Q: What is the target?

A: It is an S24 family peptidase from Neisseria gonorrhoeae. The site is a largely hydrophobic patch of strands, bordered by loops and short helices bearing polar groups.

Q: Here is the target sequence: THEVKDIHRPMMWSSNDPLPDDDYVFVPYLKESCFKGGAGAYEIPDYNGYRLPFGKSTLRRKGINPDNVFCCTLTGDSMEEKIAEDAAIAVDTGETAIRDGKIYAFAQDGMFRVKYLIRQPGNSVLIRSHNSGFYPDETAPLDSLSVIGRVFWWSVLD

And the starting minibinder, of 63 residues: MKSGRELYKEAKRLAKSAKNSEEFKKVFKILDKAFKKAKKEGDAKLKIKIVEKYIEAKALEER

A model of the two together, with the target as the first chain:
């Protein structure tokens, strides 16, 4: 067990609580900064995979199948101040149909990106950053993107 | 017709030998196809393996 704030190993909220795997499911954390805005020169660590816990009831309530979920670290500031640089994000790969104005992870031209997607006429998509003063809206053909899944959760670290 | 798994294995093989931007572009295109196929097949674990491979291939390209 590694330390995950106050939710991973909750020995402090009840001695009668079930074991973590009765109330939680672990999802893989992809261990490099997979959605950098620019080319990184990072070495990919030779780790076994990381995992993060999520509440089963939380995922069920949202209709998310945990088998479809992965986490990774968001790099770059294009989603500030909504999602901070270096935040952990969780992605539901079961939700790839675009719901206008939701946040998606997608691949485009060899880059993983995290942005709002809004469908547009002519089978195109508007790609919008939260940090819009510094990252203008873009438009692209929908089929130029590989939508990986919807970002449904992110962490805040002070 | 190739399955998502066959496409994934092909991309994995090509990523090992890729040396330039054009070869990596081919790797990413095959990974895109593999992901779409894995989604259609309902293979959740393969989808995540494909995302992981995409990340690894991108890191290799940047070296």
């Amino acid at each position: 067990t590694h330390e995950v704030k106050d939710i991973h190993r909750p020995m402090m909220w009840s001695s009668n609580d079930p074991l973590p795997d009765d109330d939680y499911v672990f999802v893989p954390y992809l261990k490099e900064s997979c959605f950098k805005g620019g080319a990184g020169a990072y070495e990919i660590p030779d780790y076994n995979g990381y995992r993060l816990p999520f509440g089963k009831s939380t995922l069920r309530r949202k209709g998310i199948n945990p088998d479809n979920v992965f986490c990774c670290t968001l790099t770059g500031d294009s989603m500030e101040e909504k999602i901070a640089e270096d935040a952990a994000i969780a992605v539901d790969t079961g939700e790839t149909a675009i719901r206008d104005g939701k946040i998606y992870a997608f691949a485009q031209d060899g880059m993983f990106r995290v942005k709002y997607l809004i469908r547009q006429p002519g089978n195109s998509v508007l790609i919008r950053s939260h940090n819009s003063g510094f990252y203008p809206d873009e438009t692209a053909p929908l089929d130029s993107l590989s939508v990986i899944g919807r970002v449904f959760w992110w962490s805040v670290l002070d | 017709m190739k399955s998502g798994r066959e496409l994934y294995k092909e991309a994995k093989r090509l990523a090992k030998s890729a040396k330039n931007s054009e070869e990596f572009k081919k790797v990413f295109k095959i990974l895109d196809k593999a992901f779409k196929k894995a989604k259609k097949e309902g293979d959740a674990k393969l989808k995540i393996k494909i995302v992981e491979k995409y990340i690894e291939a991108k890191a290799l390209e940047e070296r």

How do they meet?

A: The binder's third helix lays Ile48, Val51 and Ile55 around target Leu30, while its second helix reaches target Gly110, Ser146 and Ile148. Every structure and binding verdict here comes from computation, not experiment.

Q: What does Ile55→Met/Ala59→Lys do?

A: Computed binding goes up, making this the working design. In the third helix, Met55 keeps target Leu30 and trades Cys34 for Cys72 and Phe112, plausibly through its longer reach. Lys59 adds a salt bridge to target Glu43. Either edit could be responsible.

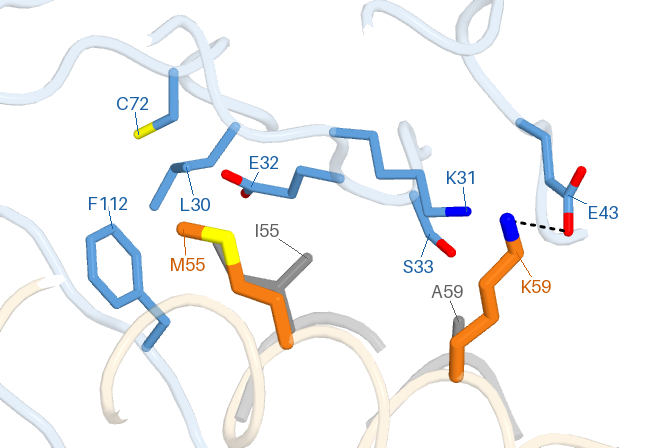
Ile55→Met/Ala59→Lys, with old side chains gray, new ones orange, and target residues including Leu30, Glu43, Cys72 and Phe112 blue. The close-ups each come from a single predicted structure, whose polar contacts are dashed; some don't hold up in repeat predictions, and the text doesn't count them.

Q: And Asp32→Ile/Glu56→Ile?

A: Predicted affinity is higher, and both edits stay. Binder position 32, in the second helix, still rests against target Ser146, while 56 has no lasting contact before or after. Shedding negative charge may help, but the contacts don't explain the gain.

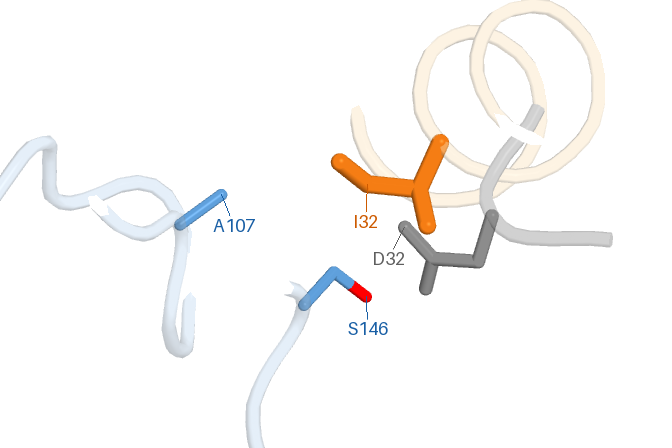
Asp32→Ile beside target Ala107 and Ser146.

Q: What about Glu52→Phe?

A: The modelled interface improves, so Phe52 is kept. The glutamate met only target Leu30, whereas the ring also reaches Pro28, Tyr29, Tyr47 and Phe70, a largely aromatic patch that probably suits it.

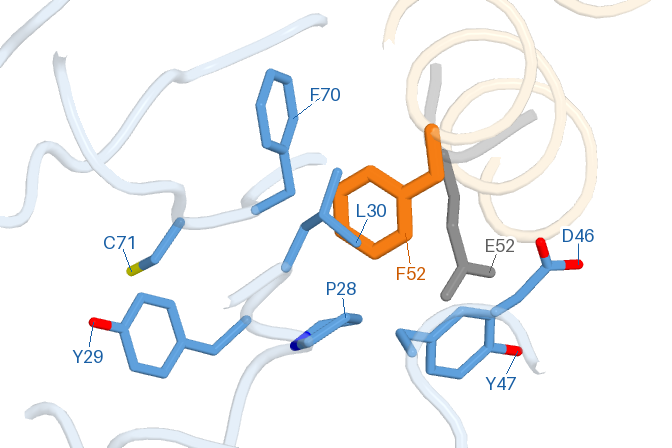
Glu52→Phe among target Pro28, Tyr29, Leu30, Tyr47 and Phe70.

Q: How does Phe28→Tyr/Phe52→Lys/Lys58→Tyr/Arg63→Met fare?

A: It is far inferior by the score and is dropped. Lys52 retains only target Leu30. Tyr28 still meets target Gly110, Tyr58 settles against Gly110 and Met111, and Met63 finds no partner. No single edit can be blamed.

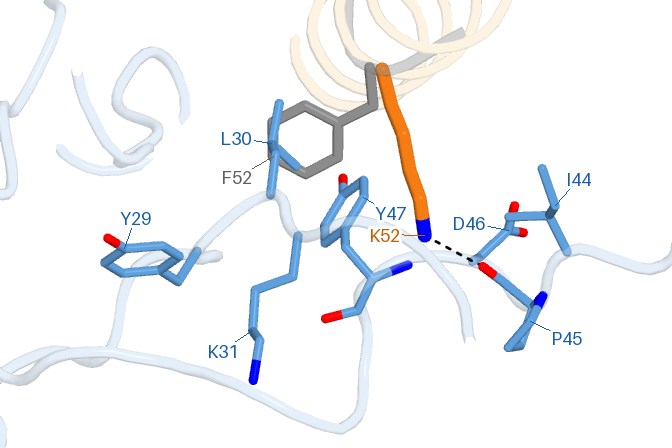
Phe52→Lys near target Tyr29, Leu30 and Tyr47.

Q: And Ala15→Leu/Lys39→Ala/Ala44→Pro/Lys58→Gly?

A: This design is superior by the score, and all four edits carry forward. Leu15 brings the first helix into contact with target Ile44. Pro44 adds target Asn68 to Asp67, and sits near the third helix's start, where proline is usually comfortable. Ala39 gives up a hydrogen bond to target Thr96, and Gly58 only grazes target Gly110. Their separate contributions are unknown.

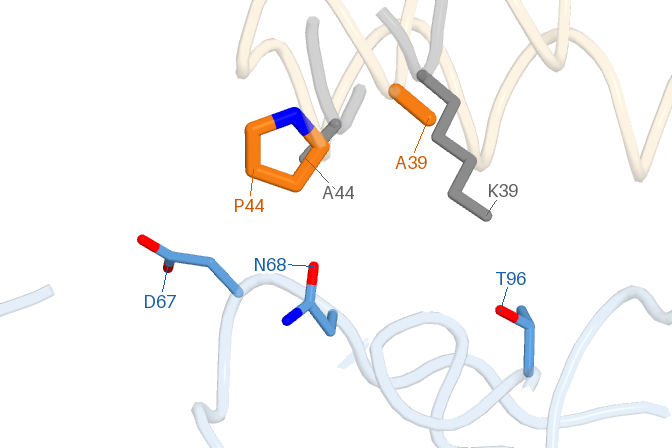
Ala44→Pro/Lys39→Ala with target Asp67, Asn68 and Thr96.

Q: What happens with Lys36→Arg?

A: Computed binding holds about level, so Lys36 stays. Arginine turns a glancing contact with target Ser146 into a hydrogen bond, perhaps worth little in competition with water.

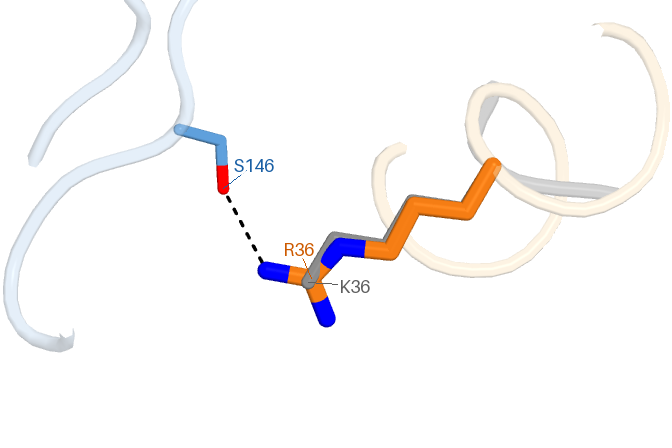
Lys36→Arg beside target Ser146.

Q: And Lys59→Thr?

A: It is predicted to be harmless, but is not adopted. Both side chains lean on target Phe35. Lys59 no longer shows its Glu43 salt bridge in the working design, so its charge seems dispensable.

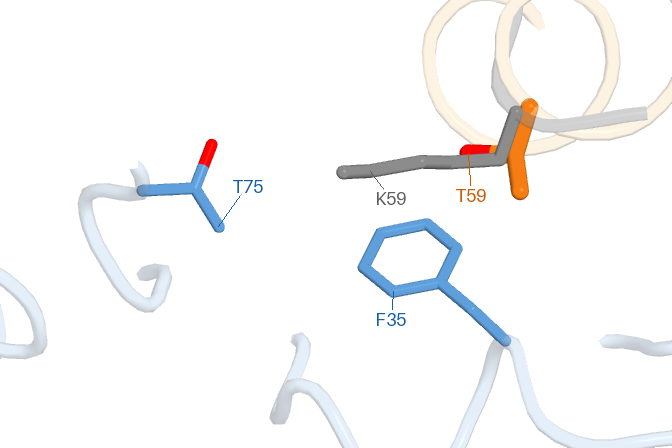
Lys59→Thr near target Phe35 and Thr75.

Q: What about Lys16→Phe/Tyr54→Leu?

A: Predicted affinity is much lower, and neither edit stays. Tyr54 lay against target Ala107, Gly110 and Met111, hydrogen bonding to the Gly110 backbone. Leucine, lacking ring and hydroxyl, merely brushes target Ile148. Phe16 reaches target Tyr42 and Glu43, but the binder shifts and Phe52 leaves target Pro28 and Phe70. Losing the tyrosine is the likelier cause.

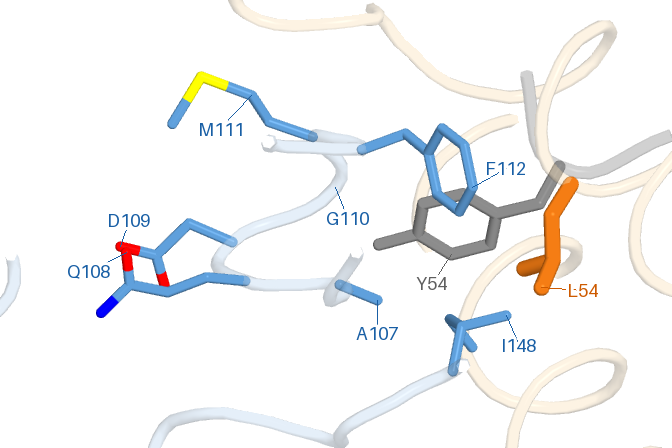
Tyr54→Leu with target Ala107, Gly110, Met111 and Ile148.

Q: How about Phe35→Leu/Met55→Ser?

A: Computed binding goes down sharply, and the pair is discarded. The binder cannot be placed reliably, so its new contacts are unknown. Its Phe35 had covered target Ile148, and Met55 target Leu30, Cys72 and Phe112. Small, polar serine probably cannot replace that packing, though leucine may contribute to the loss.

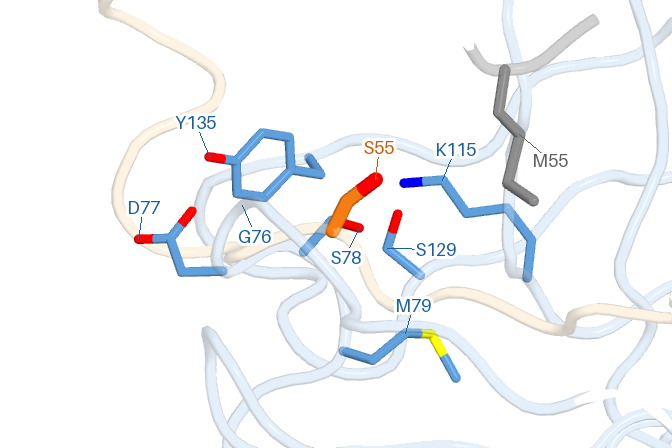
Met55→Ser, overlaid on the working design's pose, with target Gly76, Asp77, Ser78 and Met79.

Q: And Ile32→Tyr/Tyr54→Ile?

A: The modelled interface deteriorates, leaving the working design unchanged. Tyr32 gains a hydrogen bond to the backbone of target Val147, but Ile54 only skims target Ala107 and Ile148, and the binder moves. Again, an aliphatic residue seems a poor substitute for Tyr54.

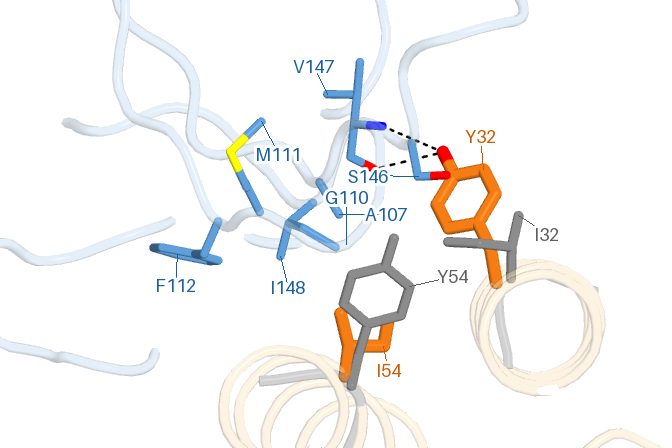
Tyr54→Ile/Ile32→Tyr with target Ala107, Gly110, Ser146 and Val147.

Q: What does Ile32→Ser/Lys59→Val do?

A: The pair is predicted to be harmful and is dropped. Ser32 hardly reaches target Ser146, Val59 loses target Phe35, and the binder shifts. Since threonine, shaped like valine, is tolerated at 59, suspicion leans toward Ser32.

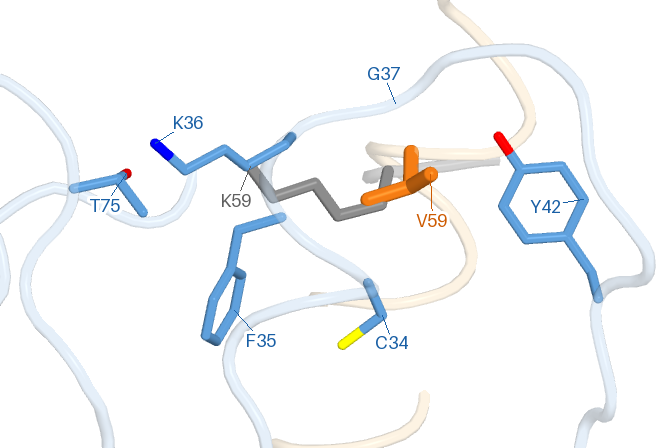
Lys59→Val near target Cys34, Phe35 and Thr75.

Q: And Lys36→Arg/Phe52→Asn/Met55→Leu/Lys59→Tyr?

A: Predicted affinity is lower, so none is kept. Asn52 holds target Leu30 and bonds to the Asp46 backbone, but loses the ring's other contacts. Leu55 loses target Cys72, while Arg36 bonds to target Ser146 and Tyr59 keeps target Phe35. Reduced packing may outweigh the new polar contacts.

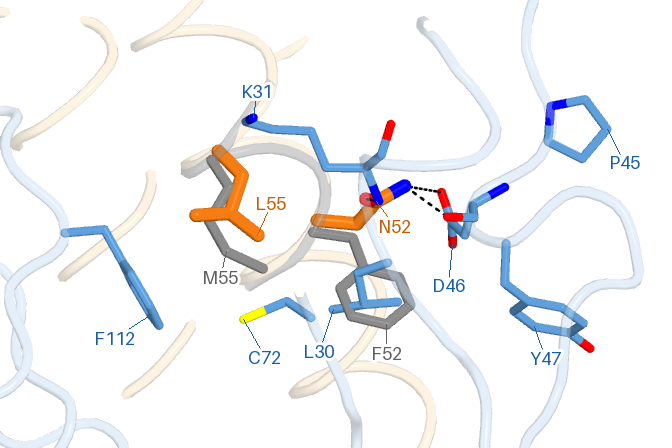
Phe52→Asn/Met55→Leu with target Leu30, Asp46, Cys72 and Phe112.

Q: What about Leu15→Met/Lys36→Arg/Lys47→Glu/Val51→Thr?

A: By the score it is far inferior, and it is set aside. No dependable pose emerges. Previously, Leu15 met target Ile44, Lys47 hydrogen bonded to target Asn68 and Thr93, and Val51 sat against target Phe70 and Ile148. Which disturbance matters is unclear.

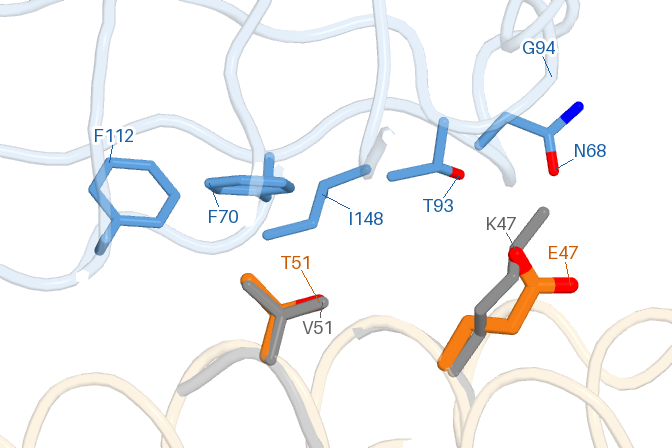
Val51→Thr/Lys47→Glu, overlaid on the working design's pose, with target Asn68, Phe70, Thr93 and Ile148.

Q: And Lys47→Glu alone?

A: Predicted affinity is about the same, and Lys47 remains. Glutamate loses the hydrogen bonds and scarcely reaches target Thr93. Those bonds therefore look dispensable, and this edit alone cannot explain the previous design's fall.

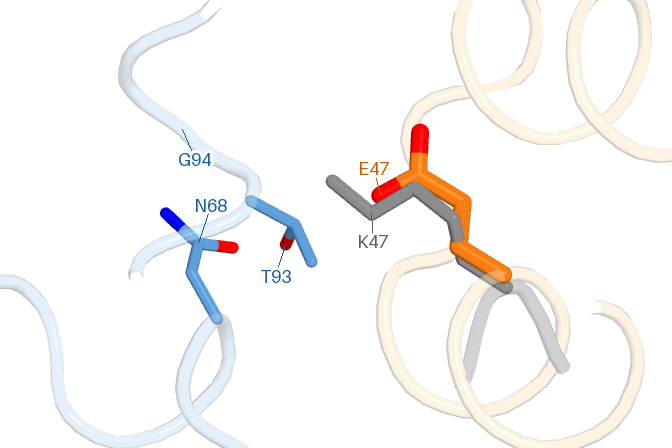
Lys47→Glu beside target Asn68, Thr93 and Gly94.

Q: How does Phe28→Tyr/Phe35→Met/Val51→Thr/Phe52→Arg fare?

A: Computed binding barely changes, so the working design stands. Tyr28 adds target Asp109, Met35 loosens from target Ile148, and Thr51 preserves valine's contacts. Arg52 lies against target Leu30 and Asn48 and bonds to the Lys31 and Pro45 backbones, possibly offsetting losses elsewhere.

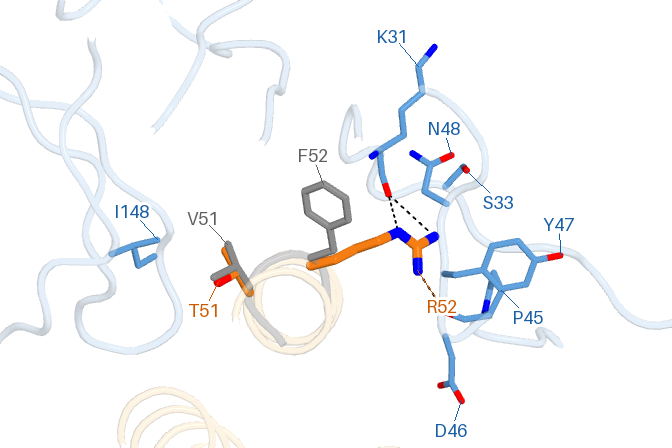
Phe52→Arg/Val51→Thr with target Lys31, Pro45, Asn48 and Ile148.

Q: And Ile32→Glu/Ile48→Arg?

A: Computed binding goes down, and both are rejected. Glu32 still meets target Ser146. Arg48 keeps target Pro28 and Phe70 and bonds to the Asp67 backbone, while Phe52 loses those same two nonpolar partners. Placing charge at either packed position may be costly.

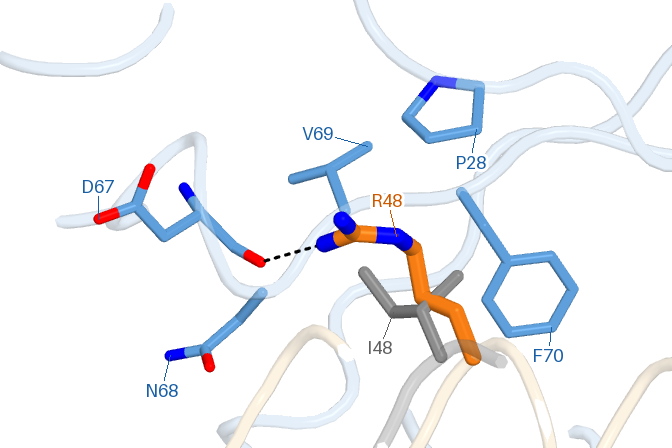
Ile48→Arg near target Pro28, Asp67 and Phe70.

Q: What about Lys37→Arg/Phe52→Asp?

A: The design is roughly equal by the score and is not adopted. Binder position 37 stays off the interface, and Asp52 keeps only target Leu30. A new salt bridge from binder Lys12 to target Asp46 may compensate, as may Ile48 and Val51 closing onto Leu30. Losing the ring is thus not always costly.

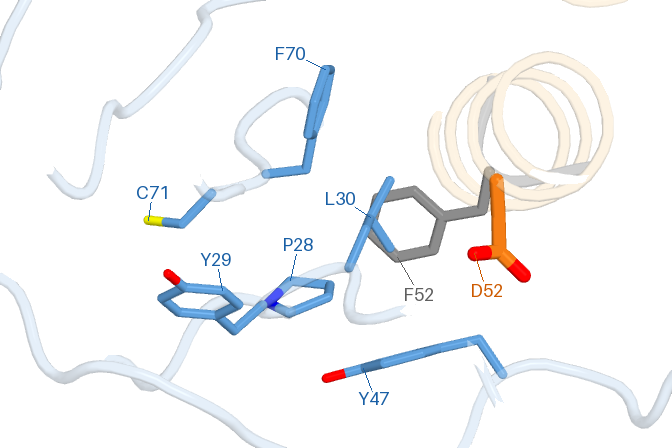
Phe52→Asp among target Pro28, Leu30, Tyr47 and Phe70.

Q: Which design is best overall?

A: The one carrying Ala15→Leu/Asp32→Ile/Lys39→Ala/Ala44→Pro/Glu52→Phe/Ile55→Met/Glu56→Ile/Lys58→Gly/Ala59→Lys. Its predicted affinity is far higher than the starting design's, and its interface is modelled with confidence.

Its sequence is: MKSGRELYKEAKRLLKSAKNSEEFKKVFKILIKAFKKAAKEGDPKLKIKIVFKYMIAGKLEER

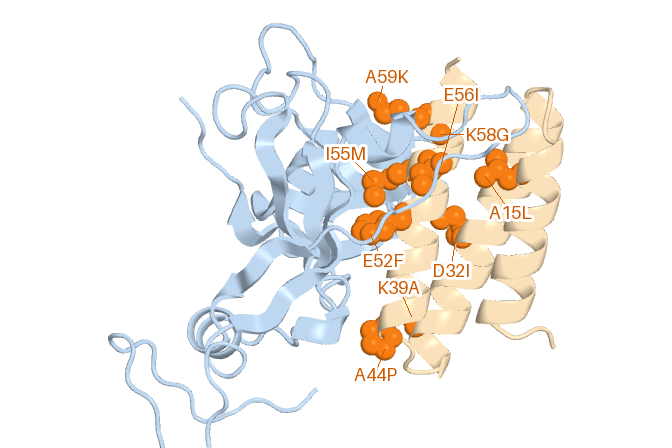
The final complex, with the target pale blue, the binder pale orange and side chains changed from the start as orange spheres.

Q: What does this target want from a binder?

A: The predictions favor a hydrophobic face on the third helix: Ile48 and Val51 against target Phe70, Met55 reaching target Leu30, Cys72 and Phe112, and Tyr54 offering a ring and hydrogen bond around target Gly110. Nonpolar Leu15, Ile32 and Phe35 support it from the other helices. These preferences are inferred from combined edits. Only Phe52 has an isolated gain, yet arginine or aspartate there can break even alongside other edits.

The predictions argue against aliphatic replacements for Tyr54 and, more tentatively, against serine at 55, serine or acids at 32, and arginine at 48. Hydrogen bonds from binder positions 36 and 47 make little computed difference, so the advantage appears to lie in preserving central packing over adding polar contacts at the rim.